# Designing a minibinder against a MIP18 family-like domain

The surface this binder covers combines loops bearing acidic and hydrophobic side chains with helical stretches near the target's C-terminus. It belongs to a MIP18 family-like domain-containing protein from Hymenobacteraceae.

The target sequence: METPAPDRTQEVYDVLKYIIDPEIGVNIVDLGLVYDVTITDQEIHVEMTLTTPGCPMSNTITMATEQILLRKFPHRQVTVELVWTPAWTPERISAEGLEQL

The starting minibinder, 84 residues long: SLGSPEAKALAAEALEMLEGALRTAREKGVADEKGFRMFLRIIAQLADPAEIVGNFSREQVERVIREMPSPEVARMLRELWEAQ

Folding the sequences together gives this model.
């Protein structure tokens, strides 16, 4: 079983930067919401969280994530999994994300 | 709800979030007020920020200002704390 090539995984992260958390106004990668990405020839699996549990925008963000990946990688099954452990903290935000505020 | 352990717990969580956001901004070389704005957007998802911050004690407010000195953050935090 091979480790995914870095450029394939990075390509997924680059696409995910188009997804904006509407409450914060910063993309989900710069917010540190994306915990893990796995990509194979058949599927993409994204593990992500939100800044606040029970956020009403959770379905909007996860659906947007799924749809952009289906569009950009059309022959793969896409799974977006919301996780709550470890809990998100502000230390996960990139400098680039903070500069946008 | 009214004078409840829930209100105290929310204020304590918010205080931790504030300290984390300010520390993160400082550590990443970003202006301190951007850390404060991040904090505000996060807690607004839970309740009115003035209500949440208004439950900070004077000692808690002054500790944040002393430990993370920033004239801009101090002004914004005090204004929000005094808004009731």
């Amino acid at each position: 079983m091979e480790t995914p090539a870095p450029d394939r995984t990075q390509e997924v992260y680059d696409v995910l930067k188009y997804i904006i958390d509407p409450e914060i106004g910063v993309n989900i990668v710069d917010l540190g919401l994306v915990y893990d990405v796995t990509i194979t020839d058949q599927e993409i699996h994204v593990e992500m969280t939100l800044t606040t549990p029970g956020c009403p925008m959770s379905n909007t963000i996860t659906m947007a994530t799924e749809q952009i990946l289906l569009r950009k990688f059309p022959h793969r099954q896409v799974t977006v999994e919301l996780v709550w452990t470890p809990a998100w903290t502000p230390e996960r935000i990139s400098a680039e994300g903070l500069e946008q505020l | 709800s009214l004078g409840s352990p829930e209100a105290k717990a929310l204020a304590a969580e918010a205080l931790e979030m504030l300290e984390g956001a300010l520390r993160t901004a400082r550590e990443k070389g970003v202006a301190d007020e951007k850390g404060f704005r991040m904090f505000l957007r996060i807690i607004a998802q839970l309740a009115d920020p003035a209500e949440i911050v208004g439950n900070f004690s004077r000692e808690q407010v002054e500790r944040v200002i002393r430990e993370m000195p920033s004239p801009e953050v101090a002004r914004m935090l005090r204004e929000l704390w005094e808004a009731q």

The binder meets this surface mainly with its first two helices. Each round makes substitutions in the best design so far, the incumbent, and they carry forward only if the variant replaces it. None of these binders was made or tested, so structures and outcomes alike are computed.

## Helices 1 and 2 and the scaffold behind them

Does R37K/R41K favour or disfavour binding? It favours predicted binding and becomes the incumbent. On helix 2, K37 still touches target L101 and K41 target I24 and L101, but the arginines' hydrogen bonds to the target backbone disappear, as does binder R23's salt bridge with target E91. These losses do not explain the gain.

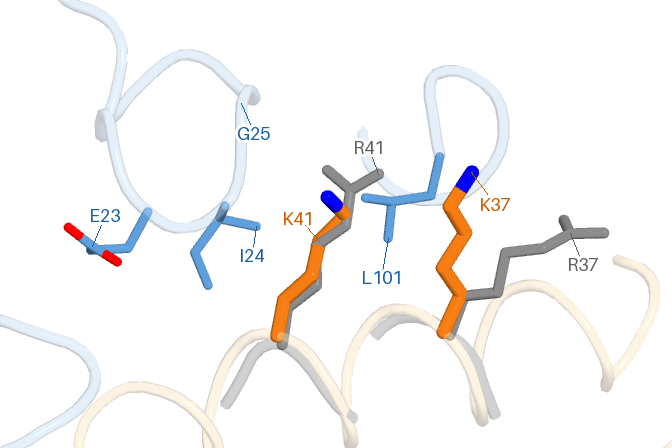
R37K/R41K near target I24 and L101, with old side chains gray, new ones orange and target residues blue. In every panel, a dashed line is a polar contact in that particular model; the text follows the consensus of the predictions, so the two can differ.

Is the effect of A21L/A47G on affinity positive, negative or null? Positive, by prediction, and both are kept. Position 21 on helix 1 still meets target P90, while binder M38 now reaches target L31. Leucine may cover the proline ring better, though loop position 47, which has no steady contact, could also contribute.

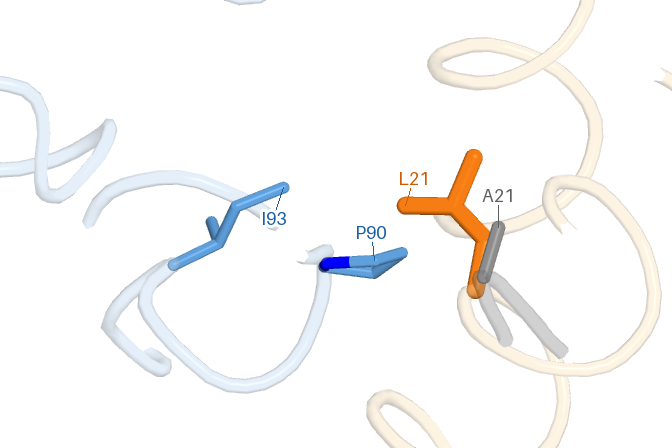
A21L beside target P90 and I93.

Does S70D/P71E make a better or a worse binder? A far worse one, computationally, with no reliable placement on the target. Neither original residue has a steady contact, so the adjacent acids may disturb the binder's own structure where helix 5 begins.

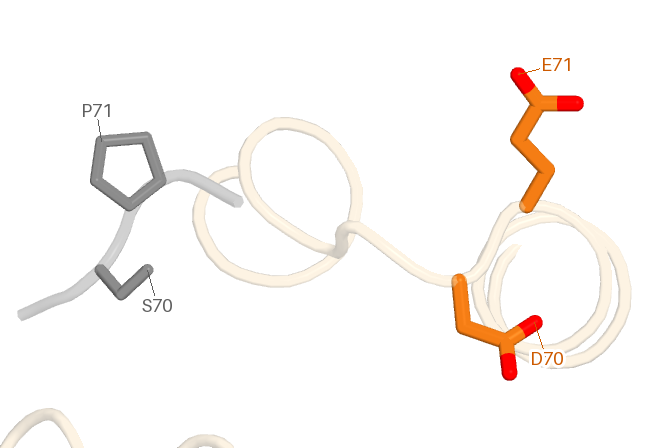
S70D/P71E laid onto the earlier pose, with no target residue close enough to draw.

Is it true that L21V/K34E changes binding very little? No, predicted binding deteriorates sharply. V21 still meets target P90. On helix 2, however, K34 lies against target L98, E99 and L101 and hydrogen-bonds to the backbone of E99 and L101, whereas E34 only grazes the leucines. Glutamate cannot donate those bonds and may be repelled by E99.

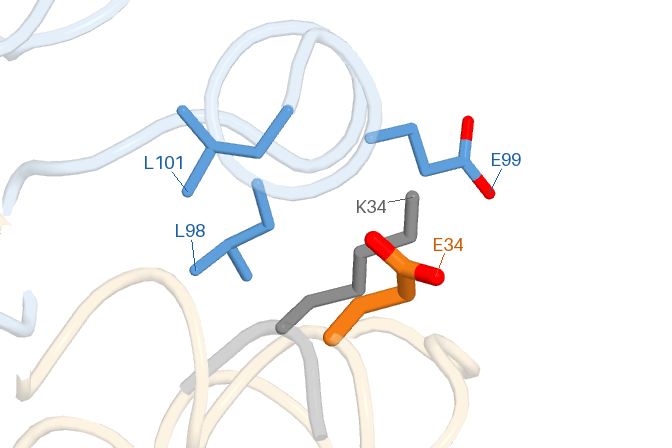
K34E beside target L98, E99 and L101.

## Helix 2 along the target's loops

Does M38V/K41W help or hinder binding? It greatly hinders modelled binding, leaving no dependable pose. In the incumbent, M38 nestles among target I24, L31, I93, L98 and L101, with K41 alongside. Valine may underfill that hydrophobic pocket, and tryptophan may crowd its rim.

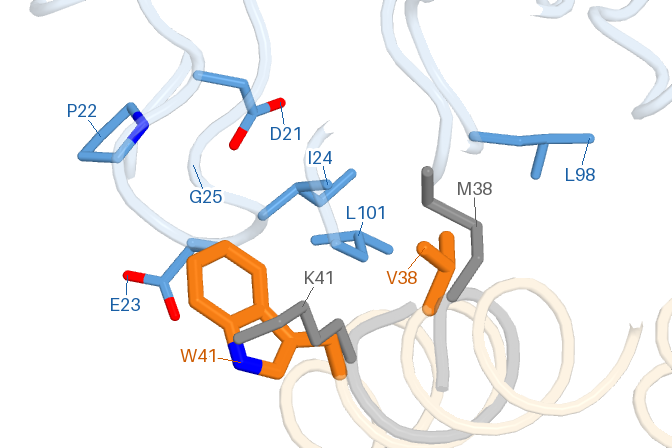
M38V/K41W laid onto the earlier pose near target I24, L98 and L101.

What is the effect of K34I/K41P on affinity? Strongly negative, as predicted, with no convincing complex. Isoleucine cannot make K34's hydrogen bonds, while proline replaces a lysine touching target I24 and L101 and probably distorts helix 2.

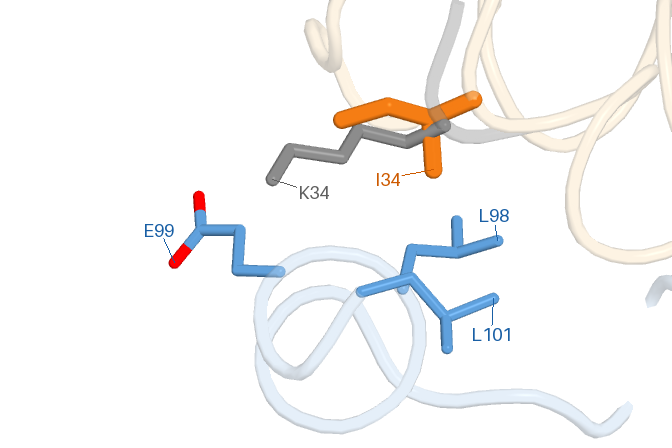
K34I with target L98, E99 and L101.

Would A25M/Q45T give a better or a worse binder? A far worse one is predicted. On helix 2, T45 trades glutamine's hydrogen bond to target T51 for one to T52. On helix 1, M25 presses against target L98, which alanine only skims, but binder K28 loses its bond to the target I93 backbone, and binder K28 and V30 both leave target A95.

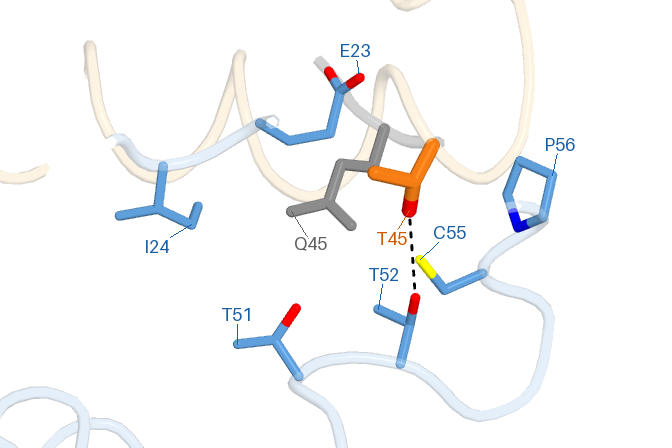
Q45T among target E23, T51, T52 and C55.

True or false: A7S/K41R changes binding very little? True, in the prediction, so the incumbent stays. Position 7 has no steady contact either way. R41 regains its hydrogen bond to the target I24 backbone but gives up target L101, apparently an even trade.

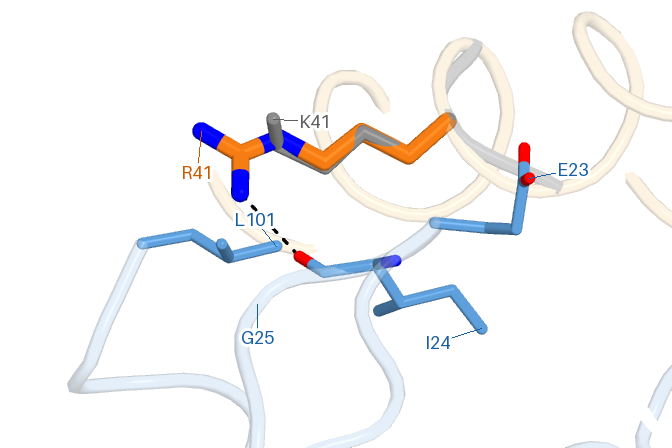
K41R near target I24 and L101.

Does L21E/A25L/K41R/Q45E favour binding? It strongly disfavours computed binding, and no trustworthy pose emerges. One glutamate replaces the leucine covering target P90, and the other replaces a glutamine beside target E23. Lost hydrophobic contact and charge repulsion are both plausible causes.

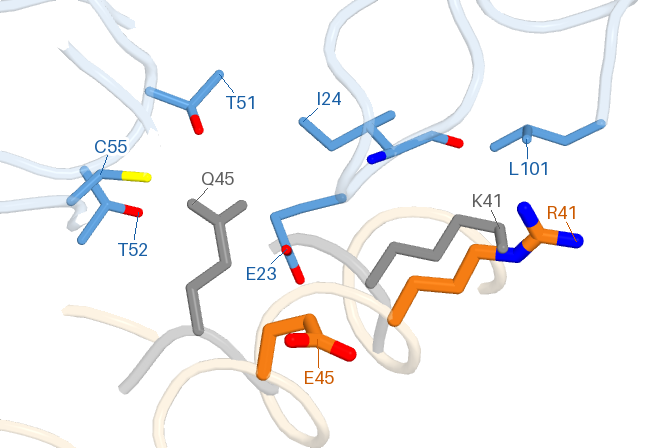
Q45E and K41R laid onto the earlier pose near target E23, I24 and T51.

## Helix 1, its adjoining loop and the target's C-terminal stretch

Is the effect of R23M/V30I/K37N/L46F positive, negative or null? Very negative for predicted affinity. M23 loses a marginal contact with target E91, loop residue I30 loses target E99, and F46 still meets target T52. N37 hydrogen-bonds to the target L101 backbone while binder K34 stops doing so. No single substitution can be blamed.

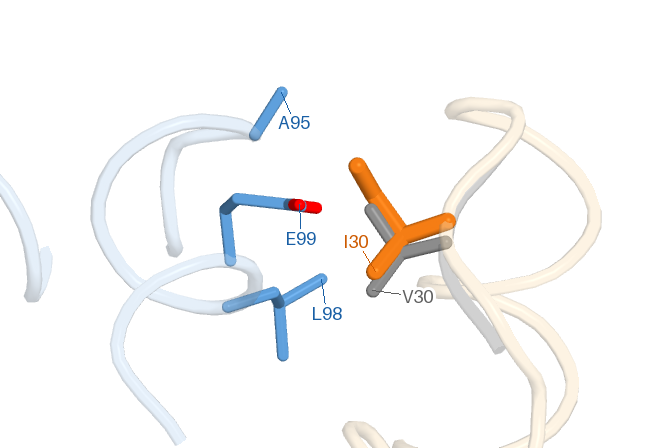
V30I beside target A95, L98 and E99.

Is the binder better or worse with R23K/K28G? Far worse, the prediction says, with no settled binding position. R23 only brushes target E91, but K28 hydrogen-bonds to the target I93 backbone and rests on A95, so removing its side chain is the likelier cause.

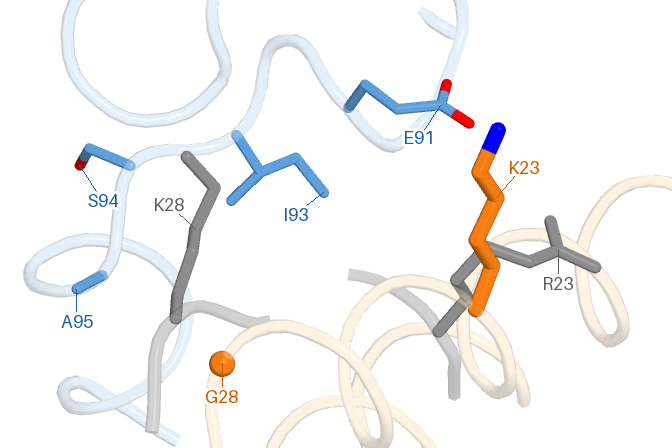
R23K/K28G laid onto the earlier pose near target E91, I93 and A95.

Does T24D/K28G leave binding much as it is? No, modelled binding deteriorates greatly, and the binder adopts a different pose. Binder position 24 leaves target P90 and hydrogen-bonds to target N59, while G28 has no steady contact. This fits the idea that K28 helps position helix 1.

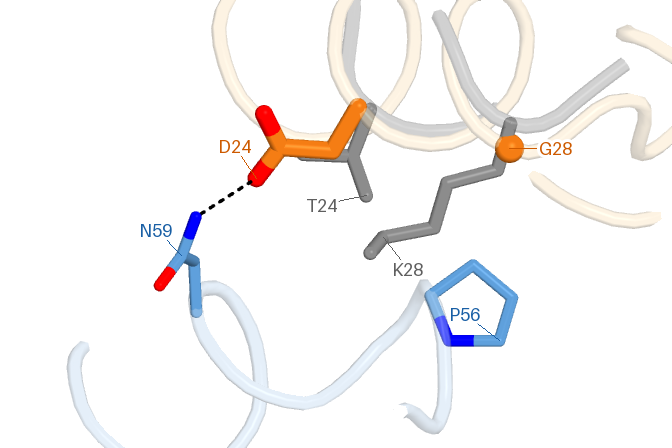
T24D/K28G near target P56 and N59, with the old binder laid onto the new pose.

## Across both contact helices

Does G20A/A44G/Q45K/G54S favour or disfavour binding? It favours predicted binding, and all four carry forward. K45 exchanges glutamine's hydrogen bond to target T51 for salt bridges with target D21 and E23. A20 sits against target P90, which glycine hardly reaches, and binder K28 regains its packing with target I93. Binder positions 44 and 54 make no steady contact. Charge pairing is an attractive explanation, though this round does not isolate it.

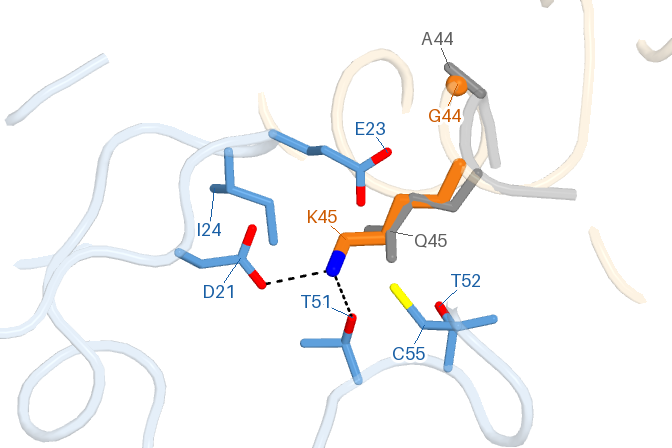
Q45K and A44G near target D21, E23 and I24.

Which way does A25M/K37L move affinity? Steeply downward, by prediction. L37 loses the lysine's contact with target L101. M25 again meets target L98 while binder K28 and V30 again leave target A95, suggesting that methionine wedges this edge open.

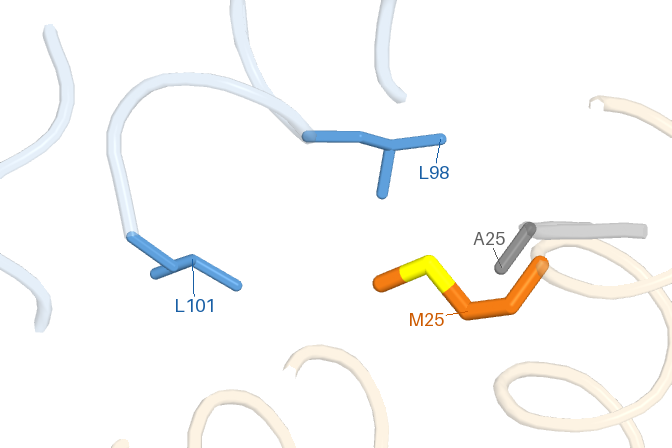
A25M with target L98 and L101.

Does G35F/M38L/K45Q/L46V make a better or a worse binder? A worse one, as modelled. F35 gains contact with target L98 and L101, but L38 keeps only target I24 and L101 from methionine's pocket. Q45 lacks the salt bridges, V46 shifts from target T52 to G54, and binder K28 loses its backbone bond.

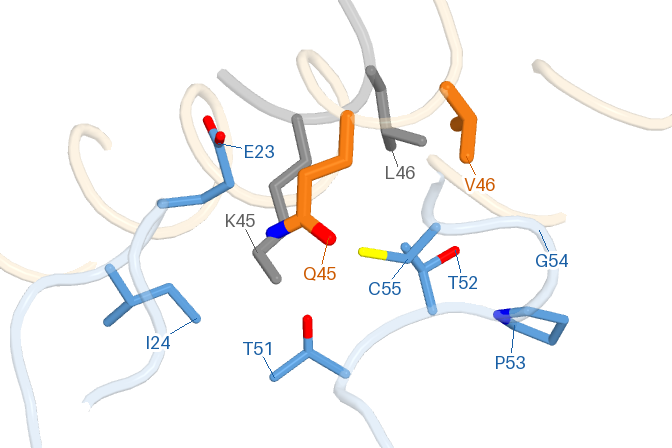
K45Q and L46V near target E23, T52 and G54.

## The hydrophobic pocket and its rim

Is it true that T24N/M38F makes little difference? No, predicted binding falls a long way. N24 turns threonine's glancing contacts into hydrogen bonds with the backbone of target P90 and I93, and F38 additionally reaches target V26 and G97. Yet binder K28 loses target I93, and binder K34 loses target L98. The new contacts may displace more useful ones.

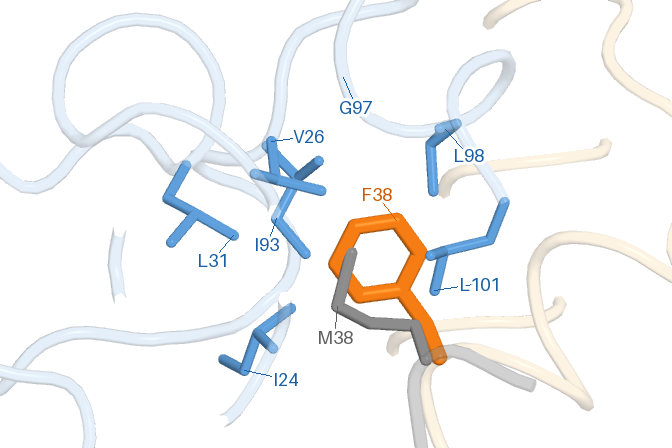
M38F among target I24, V26, L31, I93 and L98.

Does V30I/L46F help or hinder binding? It hinders predicted binding. I30 keeps target A95 and L98 but loses E99, while F46 touches target T52 just as leucine does. Binder K34 gains a salt bridge with target E99, but binder K28 loses its packing with target I93. The extra bulk may fit less well.

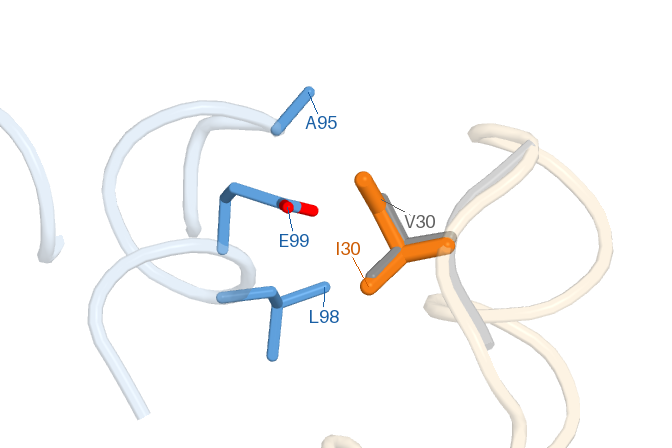
V30I near target A95, L98 and E99.

Is the effect of A25G/M38A positive, negative or null? Strongly negative for computed affinity. G25, like alanine, only skims target L98, but A38 retains just target L101, probably leaving the pocket empty. Binder K28 and K34 also lose target I93 and L98, respectively.

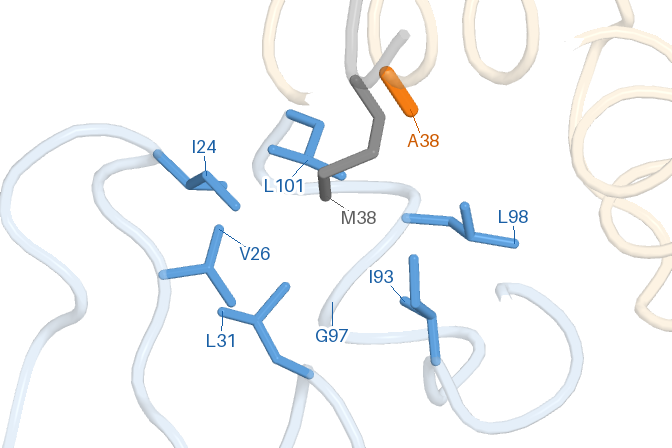
M38A with target I24, L31, I93, L98 and L101.

Would K28F/I42T give a better or a worse binder? A far worse one is expected, and the complex has no well-defined pose. Phenylalanine cannot supply K28's hydrogen bond, and threonine puts a smaller, polar group where helix 2's I42 meets target I24 and W88.

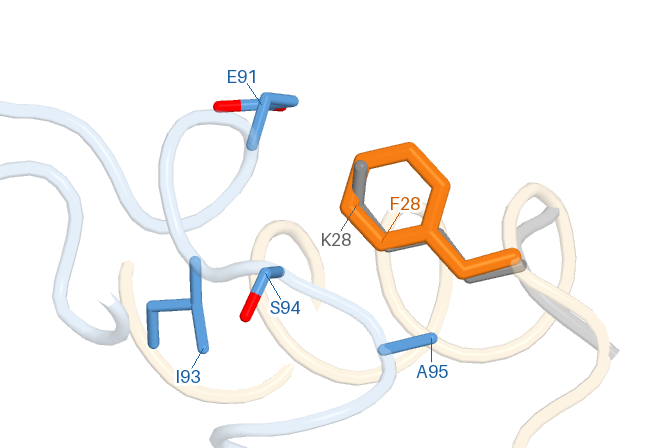
K28F laid onto the earlier pose near target I93, S94 and A95.

## What this surface wants from a binder

The best design overall comes from round 13. It carries G20A/A21L/R37K/R41K/A44G/Q45K/A47G/G54S and is predicted to bind far better than the start.

Its sequence: SLGSPEAKALAAEALEMLEALLRTAREKGVADEKGFKMFLKIIGKLGDPAEIVSNFSREQVERVIREMPSPEVARMLRELWEAQ

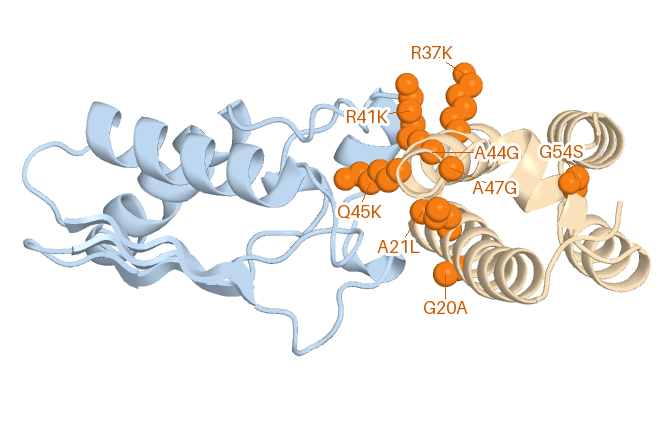
The final complex, with the target pale blue, the binder pale orange and side chains that differ from the start as orange spheres.

The predictions favour a hydrophobic centre: flexible M38 in the pocket formed by target I24, L31, I93, L98 and L101, and I42 against target I24 and W88. On helix 1, nonpolar M17, A20 and L21 cover target P90.

Around that centre they favour lysines. Binder K28 and K34 donate hydrogen bonds to the target's C-terminal backbone, K45 pairs with target D21 and E23, and K37 and K41 lie against target L101, although arginine appears comparable at 41.

Because substitutions come in groups, the warnings are inferences. The predictions argue against acids at binder positions 34 and 45, replacing K28 or M38, proline within helix 2, and extra bulk at 25 or at 30 and 46 together. They also favour leaving S70 and P71 alone, even though neither makes steady contact with the target.